User: What chemical problem does this site pose for an antibody Fv? The target is a conserved domain protein from Mycobacteriales.

Target sequence: MEPADDRLLTIPEAIQALRISRTHFFRLKRRGEIVGMRLGHRILIPAREITRLINENYHPPSSGG

Starting Fv: VH: QVQLVQSGAEVKKPGSSVKVSCKASGGTIRATRVSWVRQAPGQGLEWMGWIIALLDKTNYAQKFQGRVIITADESSNTAYMELNSLKSEDTAVYYCAKEPSIDEEGDDDTNINALAIWGQGTMVTVSS VL: DIVLTQTPLSLPVSLGDQASISCRSSQSVVNLDGDSALHWYLQKPGQSPKLLIYKASNRYSGVPDRFSGSGSGTDFTLKISRVEAEDLGVYFCSQDLLPGPITFGAGTKLELK

Structure prediction before any mutation:
């Protein structure tokens, strides 16, 4: 297993990689479509989650949610 | 200020390979897409692919699939583009370009997503 | 691939003229946030391209307000209200809608009459 697959992204890094707004990102997270890890007071996103979403060609929502 | 500095011009024979480097300073290449775009003499711009270094994730234009390899080294803050099986039609200026980071403005709901930062270009000449 | 058609390919002007450049996309470039993933670049002779307008209508930092972008979906326009000498060069539109690929228009050369 390569270290890249086990890496954790900050929320700004995840947003940048997905090319979505911060508002849209948190909507997806609330719906459980993006799963994060709590480390103390910080929420970090596994790189594997972001790669999966990019590979799935994230589909546009009709309302931006 | 983020700058991208590319390796120098190269003259290559058909059938060989070239590897162009793109070193960032004043910011990291970590989470942003770094794209490679080429321009043949007198022609327009042609996207070749991008990499997201943090994810080790690449996306290649179909025309270059199988001939291009884009990599990044976070420790040296450098992206690379290698083009194999060179032909005379590959004579061009090769640019790296990247999106700006959003980490400094974390509360901004705007993501530019466009190629705001460009390297100076690397002329690659393929001739017999 | 999404094809971007720019018109005109050559635009001769006098300094002080208004200029208008069109970019038509073969399909919608509206992204997941509802923005048009359509950008405008200027390339001067011997230089790298420079970003002017992102997401159809947003001026990038340092770009003079005589540049404006408009349109959505498939039809886009870049306008220069009063052409100055430093505005001469080739203008490209580009789209970067996921999943890709990124594509460019053929370019519009803005040049003196």
């Amino acid at each position: 297993m390569e270290p890249a697959d086990d890496r954790l992204l900050t929320i700004p890094e995840a947003i940048q990689a997905l090319r979505i707004s911060r508002t849209h990102f948190f909507r997806l997270k609330r719906r459980g479509e993006i799963v994060g890890m709590r480390l103390g007071h910080r929420i970090l996103i596994p790189a594997r989650e972001i790669t999966r979403l990019i590979n799935e060609n994230y589909h546009p929502p009709s309302s931006g949610g | 200020q983020v700058q991208l500095v590319q390796s120098g011009a190269e003259v290559k024979k058909p059938g060989s390979s070239v590897k162009v480097s793109c070193k960032a300073s004043g910011g990291t290449i970590r989470a942003t897409r770094v794209s490679w775009v080429r321009q043949a003499p007198g022609q327009g711009l042609e996207w070749m692919g991008w990499i997201i270094a943090l994810l080790d994730k690449t996306n290649y234009a179909q025309k270059f699939q199988g001939r291009v390899i884009i990599t990044a080294d976070e420790s040296s803050n450098t992206a690379y583009m290698e083009l194999n099986s060179l032909k005379s039609e590959d004579t061009a200026v090769y640019y790296c370009a990247k999106e700006p980071s959003i980490d400094e403005e974390g509360d901004d709901d705007t993501n530019i997503n466009a190629l705001a930062i460009w390297g100076q270009g690397t002329m690659v000449t393929v001739s017999s | 691939d999404i094809v971007l058609t720019q018109t005109p390919l050559s635009l001769p002007v006098s300094l002080g003229d208004q200029a208008s450049i069109s970019c038509r996309s073969s399909q919608s470039v509206v992204n997941l946030d509802g923005d048009s993933a359509l950008h405008w670049y200027l390339q001067k002779p011997g230089q790298s391209p420079k970003l002017l307008i992102y997401k159809a209508s947003n001026r990038y930092s340092g770009v003079p307000d005589r540049f404006s972008g408009s349109g959505s979906g498939t039809d886009f326009t870049l306008k220069i209200s009063r052409v100055e000498a430093e505005d001469l060069g080739v203008y490209f539109c580009s789209q970067d809608l996921l999943p890709g690929p990124i594509t460019f228009g053929a370019g519009t050369k803005l040049e003196l009459k």

Reply: Its helices and loops mix arginines, a glutamate and polar amides with exposed hydrophobic side chains, so a binder must cover greasy surface while finding partners for nearby charges. All structures and binding effects here are model predictions, not experimental findings. HC and LC denote the antibody's heavy and light chains, and numbering runs sequentially along each chain.

User: HC Arg33 in CDR-H1 hydrogen-bonds to the target's Ala17 backbone and lies against its like-charged Arg19. HC Leu54 in CDR-H2 rests on target Arg7, Leu9 and Glu13. What do Arg33Met and Leu54Lys do together?

Reply: The pair is predicted to destabilize the complex relative to the starting baseline. Met33 still touches Arg19 but loses the hydrogen bond. Lys54 gains a salt bridge to Glu13 and hydrogen bonds involving the target's Arg7 and Leu8, while HC Arg30 stops packing on Glu13. The new polar contacts apparently fail to repay the losses, though either change could be responsible.

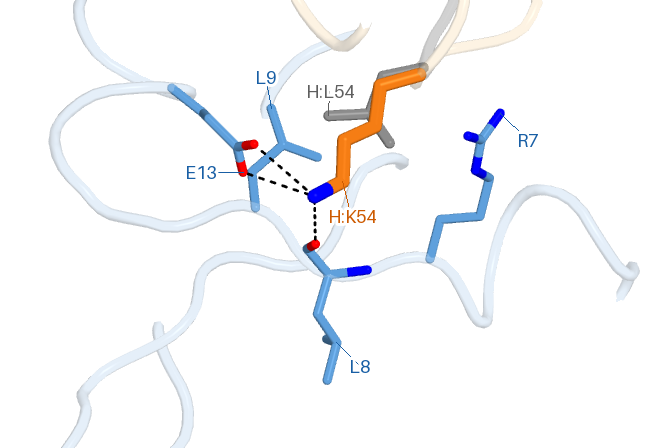
HC Leu54Lys beside target Arg7, Leu8, Leu9 and Glu13, with the old side chain gray, the new one orange and target residues blue. Only one of the repeated predictions is pictured each time, with dashes for its possible hydrogen bonds; the text goes by what most predictions agree on, which may be fewer bonds.

User: HC Arg30 forms a salt bridge with target Glu13 and sits near Arg7. What about Arg30Tyr with HC Leu54Tyr?

Reply: This mutant is predicted to destabilize the complex severely, and no reliable binding arrangement emerges. Losing the salt bridge or crowding the site with rings could explain it.

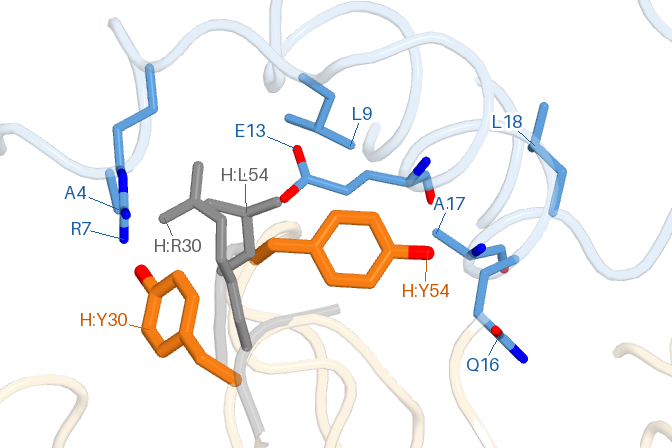
HC Arg30Tyr and Leu54Tyr laid onto the baseline's pose, near target Arg7, Leu9 and Glu13.

User: LC Leu32 in CDR-L1 lies against target Ile20 and Tyr58. Suppose LC Leu32Arg accompanies HC Arg33Lys, at the position beside target Arg19?

Reply: Together they are predicted to destabilize the complex greatly, leaving its geometry uncertain. Arg32 would bring charge to hydrophobic neighbors, and Lys33 would keep a positive charge near Arg19, but their effects cannot be separated.

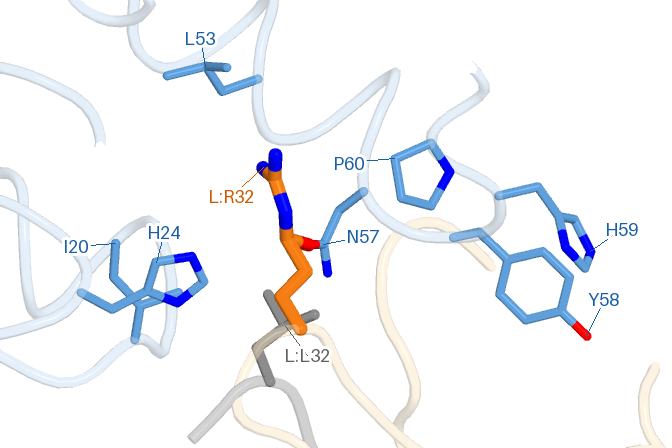
LC Leu32Arg with target Ile20, His24 and Tyr58.

User: LC Leu98 in CDR-L3 leans on target Arg19. How does Leu98Phe fare?

Reply: It is predicted to stabilize the complex, and it joins the baseline. The ring reaches target Leu18 and Ile54 as well as Arg19, and LC Pro99 now meets Ile54. The wider hydrophobic coverage probably outweighs the losses, which include hydrogen bonds from HC Arg33 and LC Asp96.

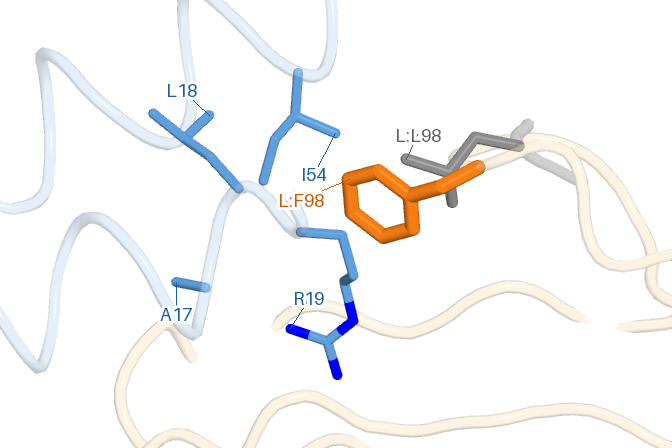
LC Leu98Phe among target Ala17, Leu18, Arg19 and Ile54.

User: HC Asp108 in CDR-H3 grazes target Arg22, and LC Pro99 sits against target Ile54 and Tyr58. What follows from Asp108Tyr plus Pro99Ser?

Reply: The combination is predicted to destabilize the complex sharply, with no dependable placement of the antibody. Serine may loosen the loop carrying Phe98, and tyrosine removes a negative charge near Arg22. Either might matter.

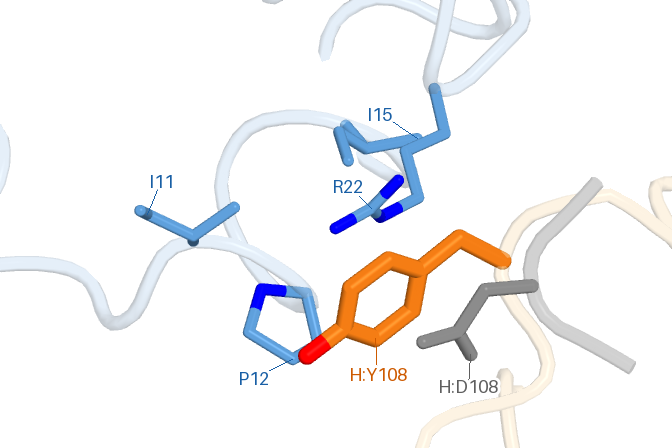
HC Asp108Tyr near target Ile11, Pro12, Ile15 and Arg22.

User: In CDR-H3, HC Glu99 pairs with target Arg19, while HC Ile102 contacts target Ile15 and Gln16 and hydrogen-bonds to Gln16 through its backbone. What about Glu99Asp and Ile102Pro?

Reply: Predicted stability is about the same, so the baseline stands. Asp99 keeps the salt bridge. Pro102 still touches Gln16 but loses Ile15 and the hydrogen bond, consistent with proline's lack of a backbone NH. A hydrogen bond gained between HC Asn113 and the Arg19 backbone may compensate.

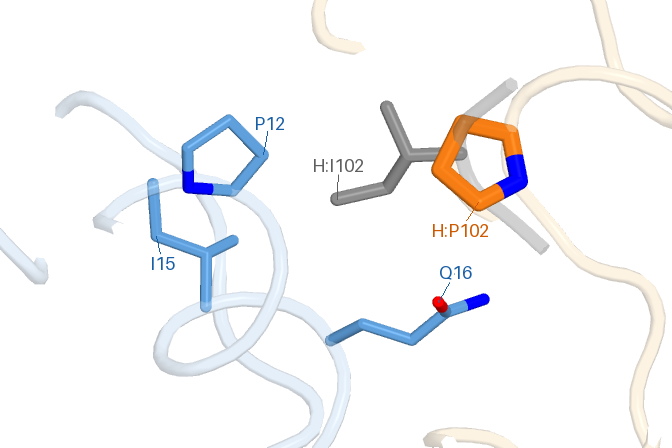
HC Ile102Pro with target Pro12, Ile15 and Gln16.

User: HC Ser101 only brushes target Gln16. What does Ser101Asn do?

Reply: It leaves predicted stability essentially unchanged and is not kept. Asparagine is just as peripheral, which probably explains the indifference, although the HC Pro100 backbone gains a hydrogen bond to Gln16.

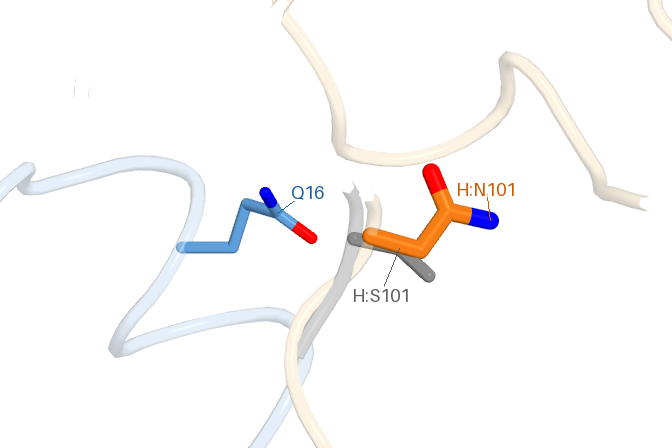
HC Ser101Asn beside target Gln16.

User: HC Leu54 covers target Arg7, Leu9 and Glu13, and here its backbone hydrogen-bonds to Arg7. What about Leu54Tyr alone?

Reply: By itself, this change is predicted to destabilize the complex substantially. Tyrosine keeps Arg7 and Leu9 but loses Glu13 and the hydrogen bond. HC Arg30 also stops packing on Glu13, and HC Ala31 on Gln16. The ring seems to fit poorly and disturb CDR-H1, which could suffice to explain the earlier double tyrosine result.

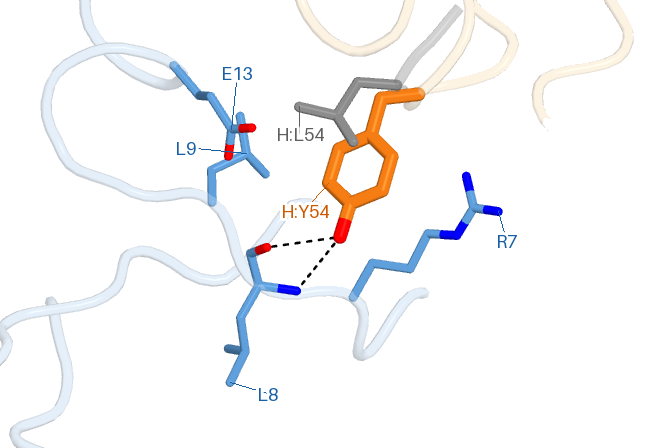
HC Leu54Tyr with target Arg7, Leu8, Leu9 and Glu13.

User: HC Thr32 rests against target Gln16. How does Thr32Ser compare?

Reply: The prediction is roughly neutral, and the baseline keeps threonine. Serine only skims Gln16 and Arg19, and HC Asn111 loses a hydrogen bond to the target's Ile20 backbone. Threonine's methyl group evidently contributes little.

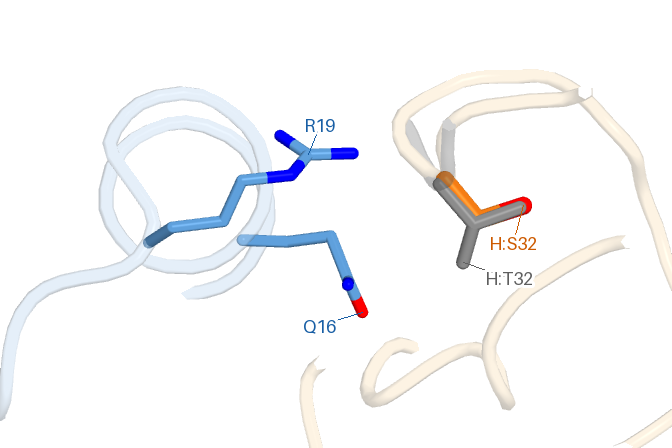
HC Thr32Ser near target Gln16 and Arg19.

User: HC Leu55 nestles against target Ala47 and Ile50, and HC Asn113 against target Arg19. What happens with Leu55Phe and Asn113Asp?

Reply: They are predicted to destabilize the complex markedly, and the model finds no convincing arrangement. Phenylalanine may be too bulky there. Aspartate looks suited to an arginine, but HC Glu99 and LC Asp96 already supply negative charge nearby. Neither explanation is isolated.

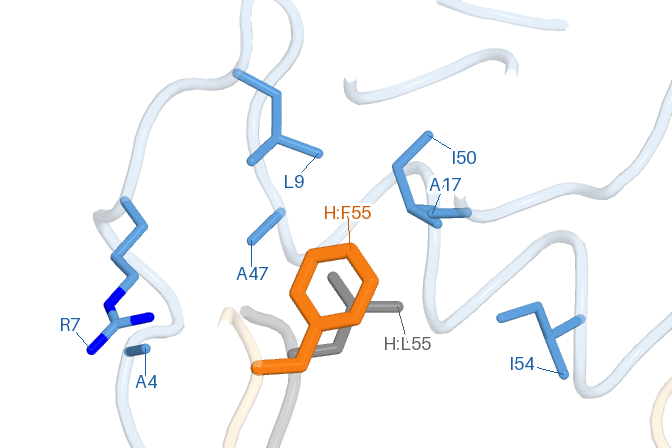
HC Leu55Phe among target Leu9, Ala47, Ile50 and Ile54.

User: HC Lys57 in CDR-H2 touches target Ile54 and hydrogen-bonds to Asn55. What about Lys57Tyr with HC Ser101Thr, at the edge of target Gln16?

Reply: This mutant is predicted to stabilize the complex, and both changes enter the baseline. Tyr57 spreads across target Thr51, Ile54 and Asn55 while retaining a hydrogen bond to Asn55. Thr101 remains marginal. The ring's broader contact with the helix is the likelier cause, though this pair alone cannot establish that.

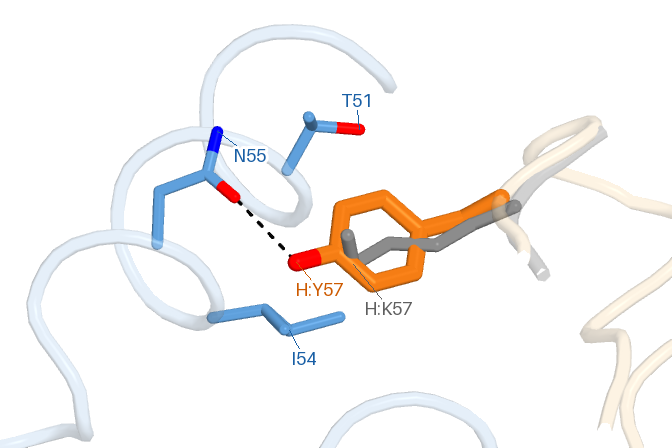
HC Lys57Tyr against target Thr51, Ile54 and Asn55.

User: HC Ile52 makes only faint contact with target Ala17 and Ile54. What is the effect of Ile52Phe?

Reply: Phenylalanine here is predicted to destabilize the complex, so isoleucine stays. The ring does reach Gln16 and Ala17, but HC Thr32 loses its packing on Gln16 and HC Leu54 its packing on Arg7. The added bulk seems to win contacts by displacing its neighbors.

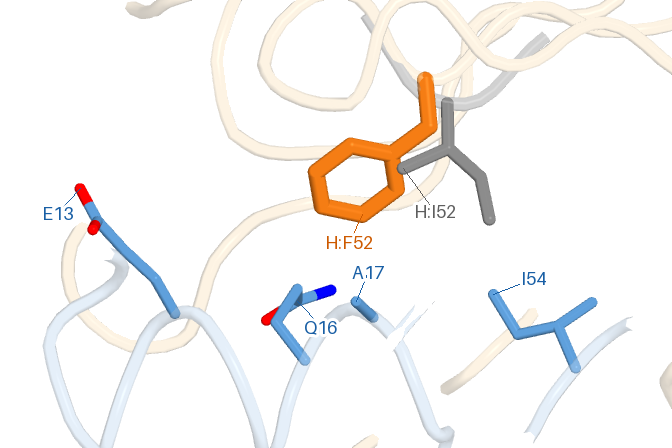
HC Ile52Phe with target Glu13, Gln16, Ala17 and Ile54.

User: HC Thr101 hardly meets target Gln16. What if it reverts through Thr101Ser?

Reply: No appreciable shift in stability is predicted, and threonine remains in the baseline. Serine brushes Gln16 in the same way. Since this mutant retains Tyr57, the earlier gain can be assigned to Lys57Tyr.

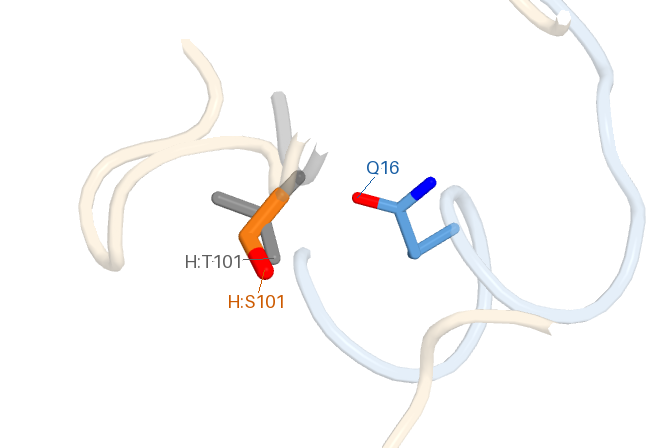
HC Thr101Ser beside target Gln16.

User: Next to HC Leu55, which contacts target Ala47 and Ile50, HC Asp56 grazes target Ala4. How about Leu55Glu with Asp56Tyr?

Reply: These changes are predicted to destabilize the complex heavily, with no trustworthy binding geometry. A carboxylate against hydrophobic surface is a plausible cost, but the tyrosine may also contribute.

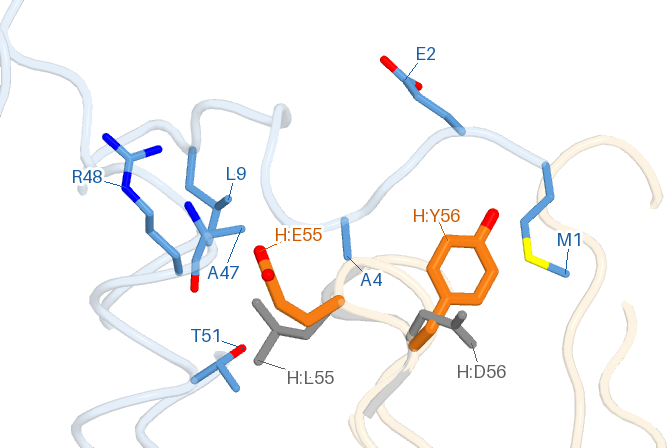
HC Leu55Glu and Asp56Tyr laid onto the baseline's pose, near target Ala4, Leu9, Ala47 and Thr51.

User: HC Asp109 in CDR-H3 now lies at the fringe of target Ser21, Arg22 and Thr23. What does Asp109Asn do?

Reply: Predicted stability holds about level, and the change is not adopted. Asparagine makes no persistent contact with the target, suggesting that the charge here adds little.

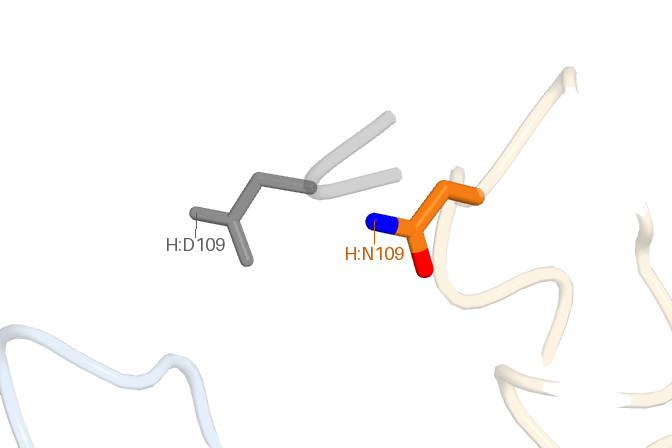
HC Asp109Asn, with the old binder laid onto the new pose and no target residue close enough to draw.

User: In the current baseline, HC Arg33 sits near the like charge of target Arg19 and lacks its original hydrogen bond. What about Arg33His?

Reply: Histidine is predicted to stabilize the complex and is carried forward. It hydrogen-bonds to the target's Ala17 backbone and lies against Arg19, while HC Glu99 gains contact with Gln16. LC Asp33 loses a hydrogen bond to target His24, and LC Pro99 leaves Ile54. Being mostly neutral, histidine probably relieves repulsion while still donating a hydrogen bond. Methionine offered only the first benefit and lysine kept the charge, though both came with other changes.

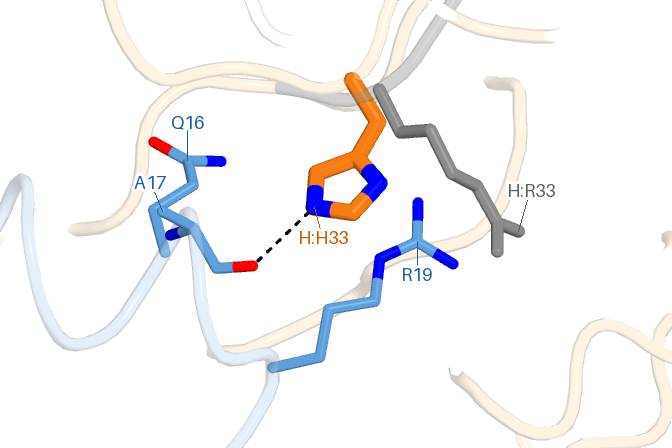
HC Arg33His with target Gln16, Ala17 and Arg19.

User: Which design comes out best overall?

Reply: The one carrying HC Arg33His, Lys57Tyr and Ser101Thr with LC Leu98Phe. It is predicted to form a far more stable complex than the starting Fv, with moderate confidence in the modelled interface.

Final Fv: VH: QVQLVQSGAEVKKPGSSVKVSCKASGGTIRATHVSWVRQAPGQGLEWMGWIIALLDYTNYAQKFQGRVIITADESSNTAYMELNSLKSEDTAVYYCAKEPTIDEEGDDDTNINALAIWGQGTMVTVSS VL: DIVLTQTPLSLPVSLGDQASISCRSSQSVVNLDGDSALHWYLQKPGQSPKLLIYKASNRYSGVPDRFSGSGSGTDFTLKISRVEAEDLGVYFCSQDLFPGPITFGAGTKLELK

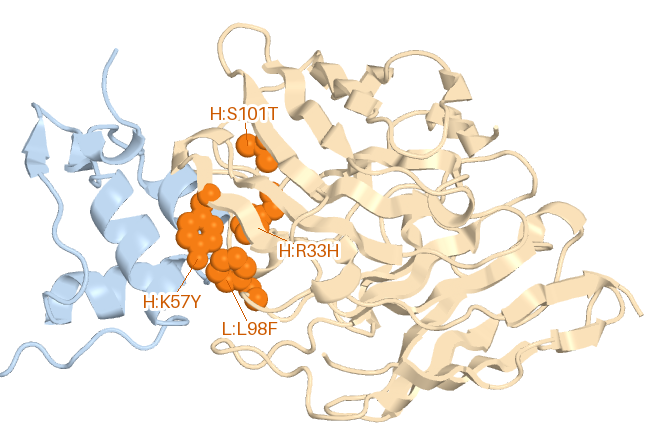
The whole final complex, with the target pale blue, the binder pale orange and side chains that differ from the start as orange spheres.

User: So what does this target want from a binder?

Reply: Around target Arg19, the predictions favor acidic partners at HC 99 and LC 96, with a compact, mostly neutral hydrogen-bond donor at HC 33. They favor aromatic rings at LC 98, covering target Leu18, Arg19 and Ile54, and at HC 57, where tyrosine spans Thr51, Ile54 and Asn55.

Leucine remains the preferred choice at HC 54 and 55, over the target's Leu9 and its neighbors. The best design also retains HC Arg30 against target Glu13, HC Glu74 against Arg7, and LC Leu32 and Asp33 near Tyr58 and Ser21, respectively, though none is tested alone. HC 32, 101 and 109 tolerate the conservative changes tried.

The predictions argue against aromatic bulk at HC 52 or 54 and against positive charge beside Arg19. More tentatively, since the evidence comes from paired changes, they disfavor replacing the leucines at HC 54, HC 55 or LC 32 with charged residues.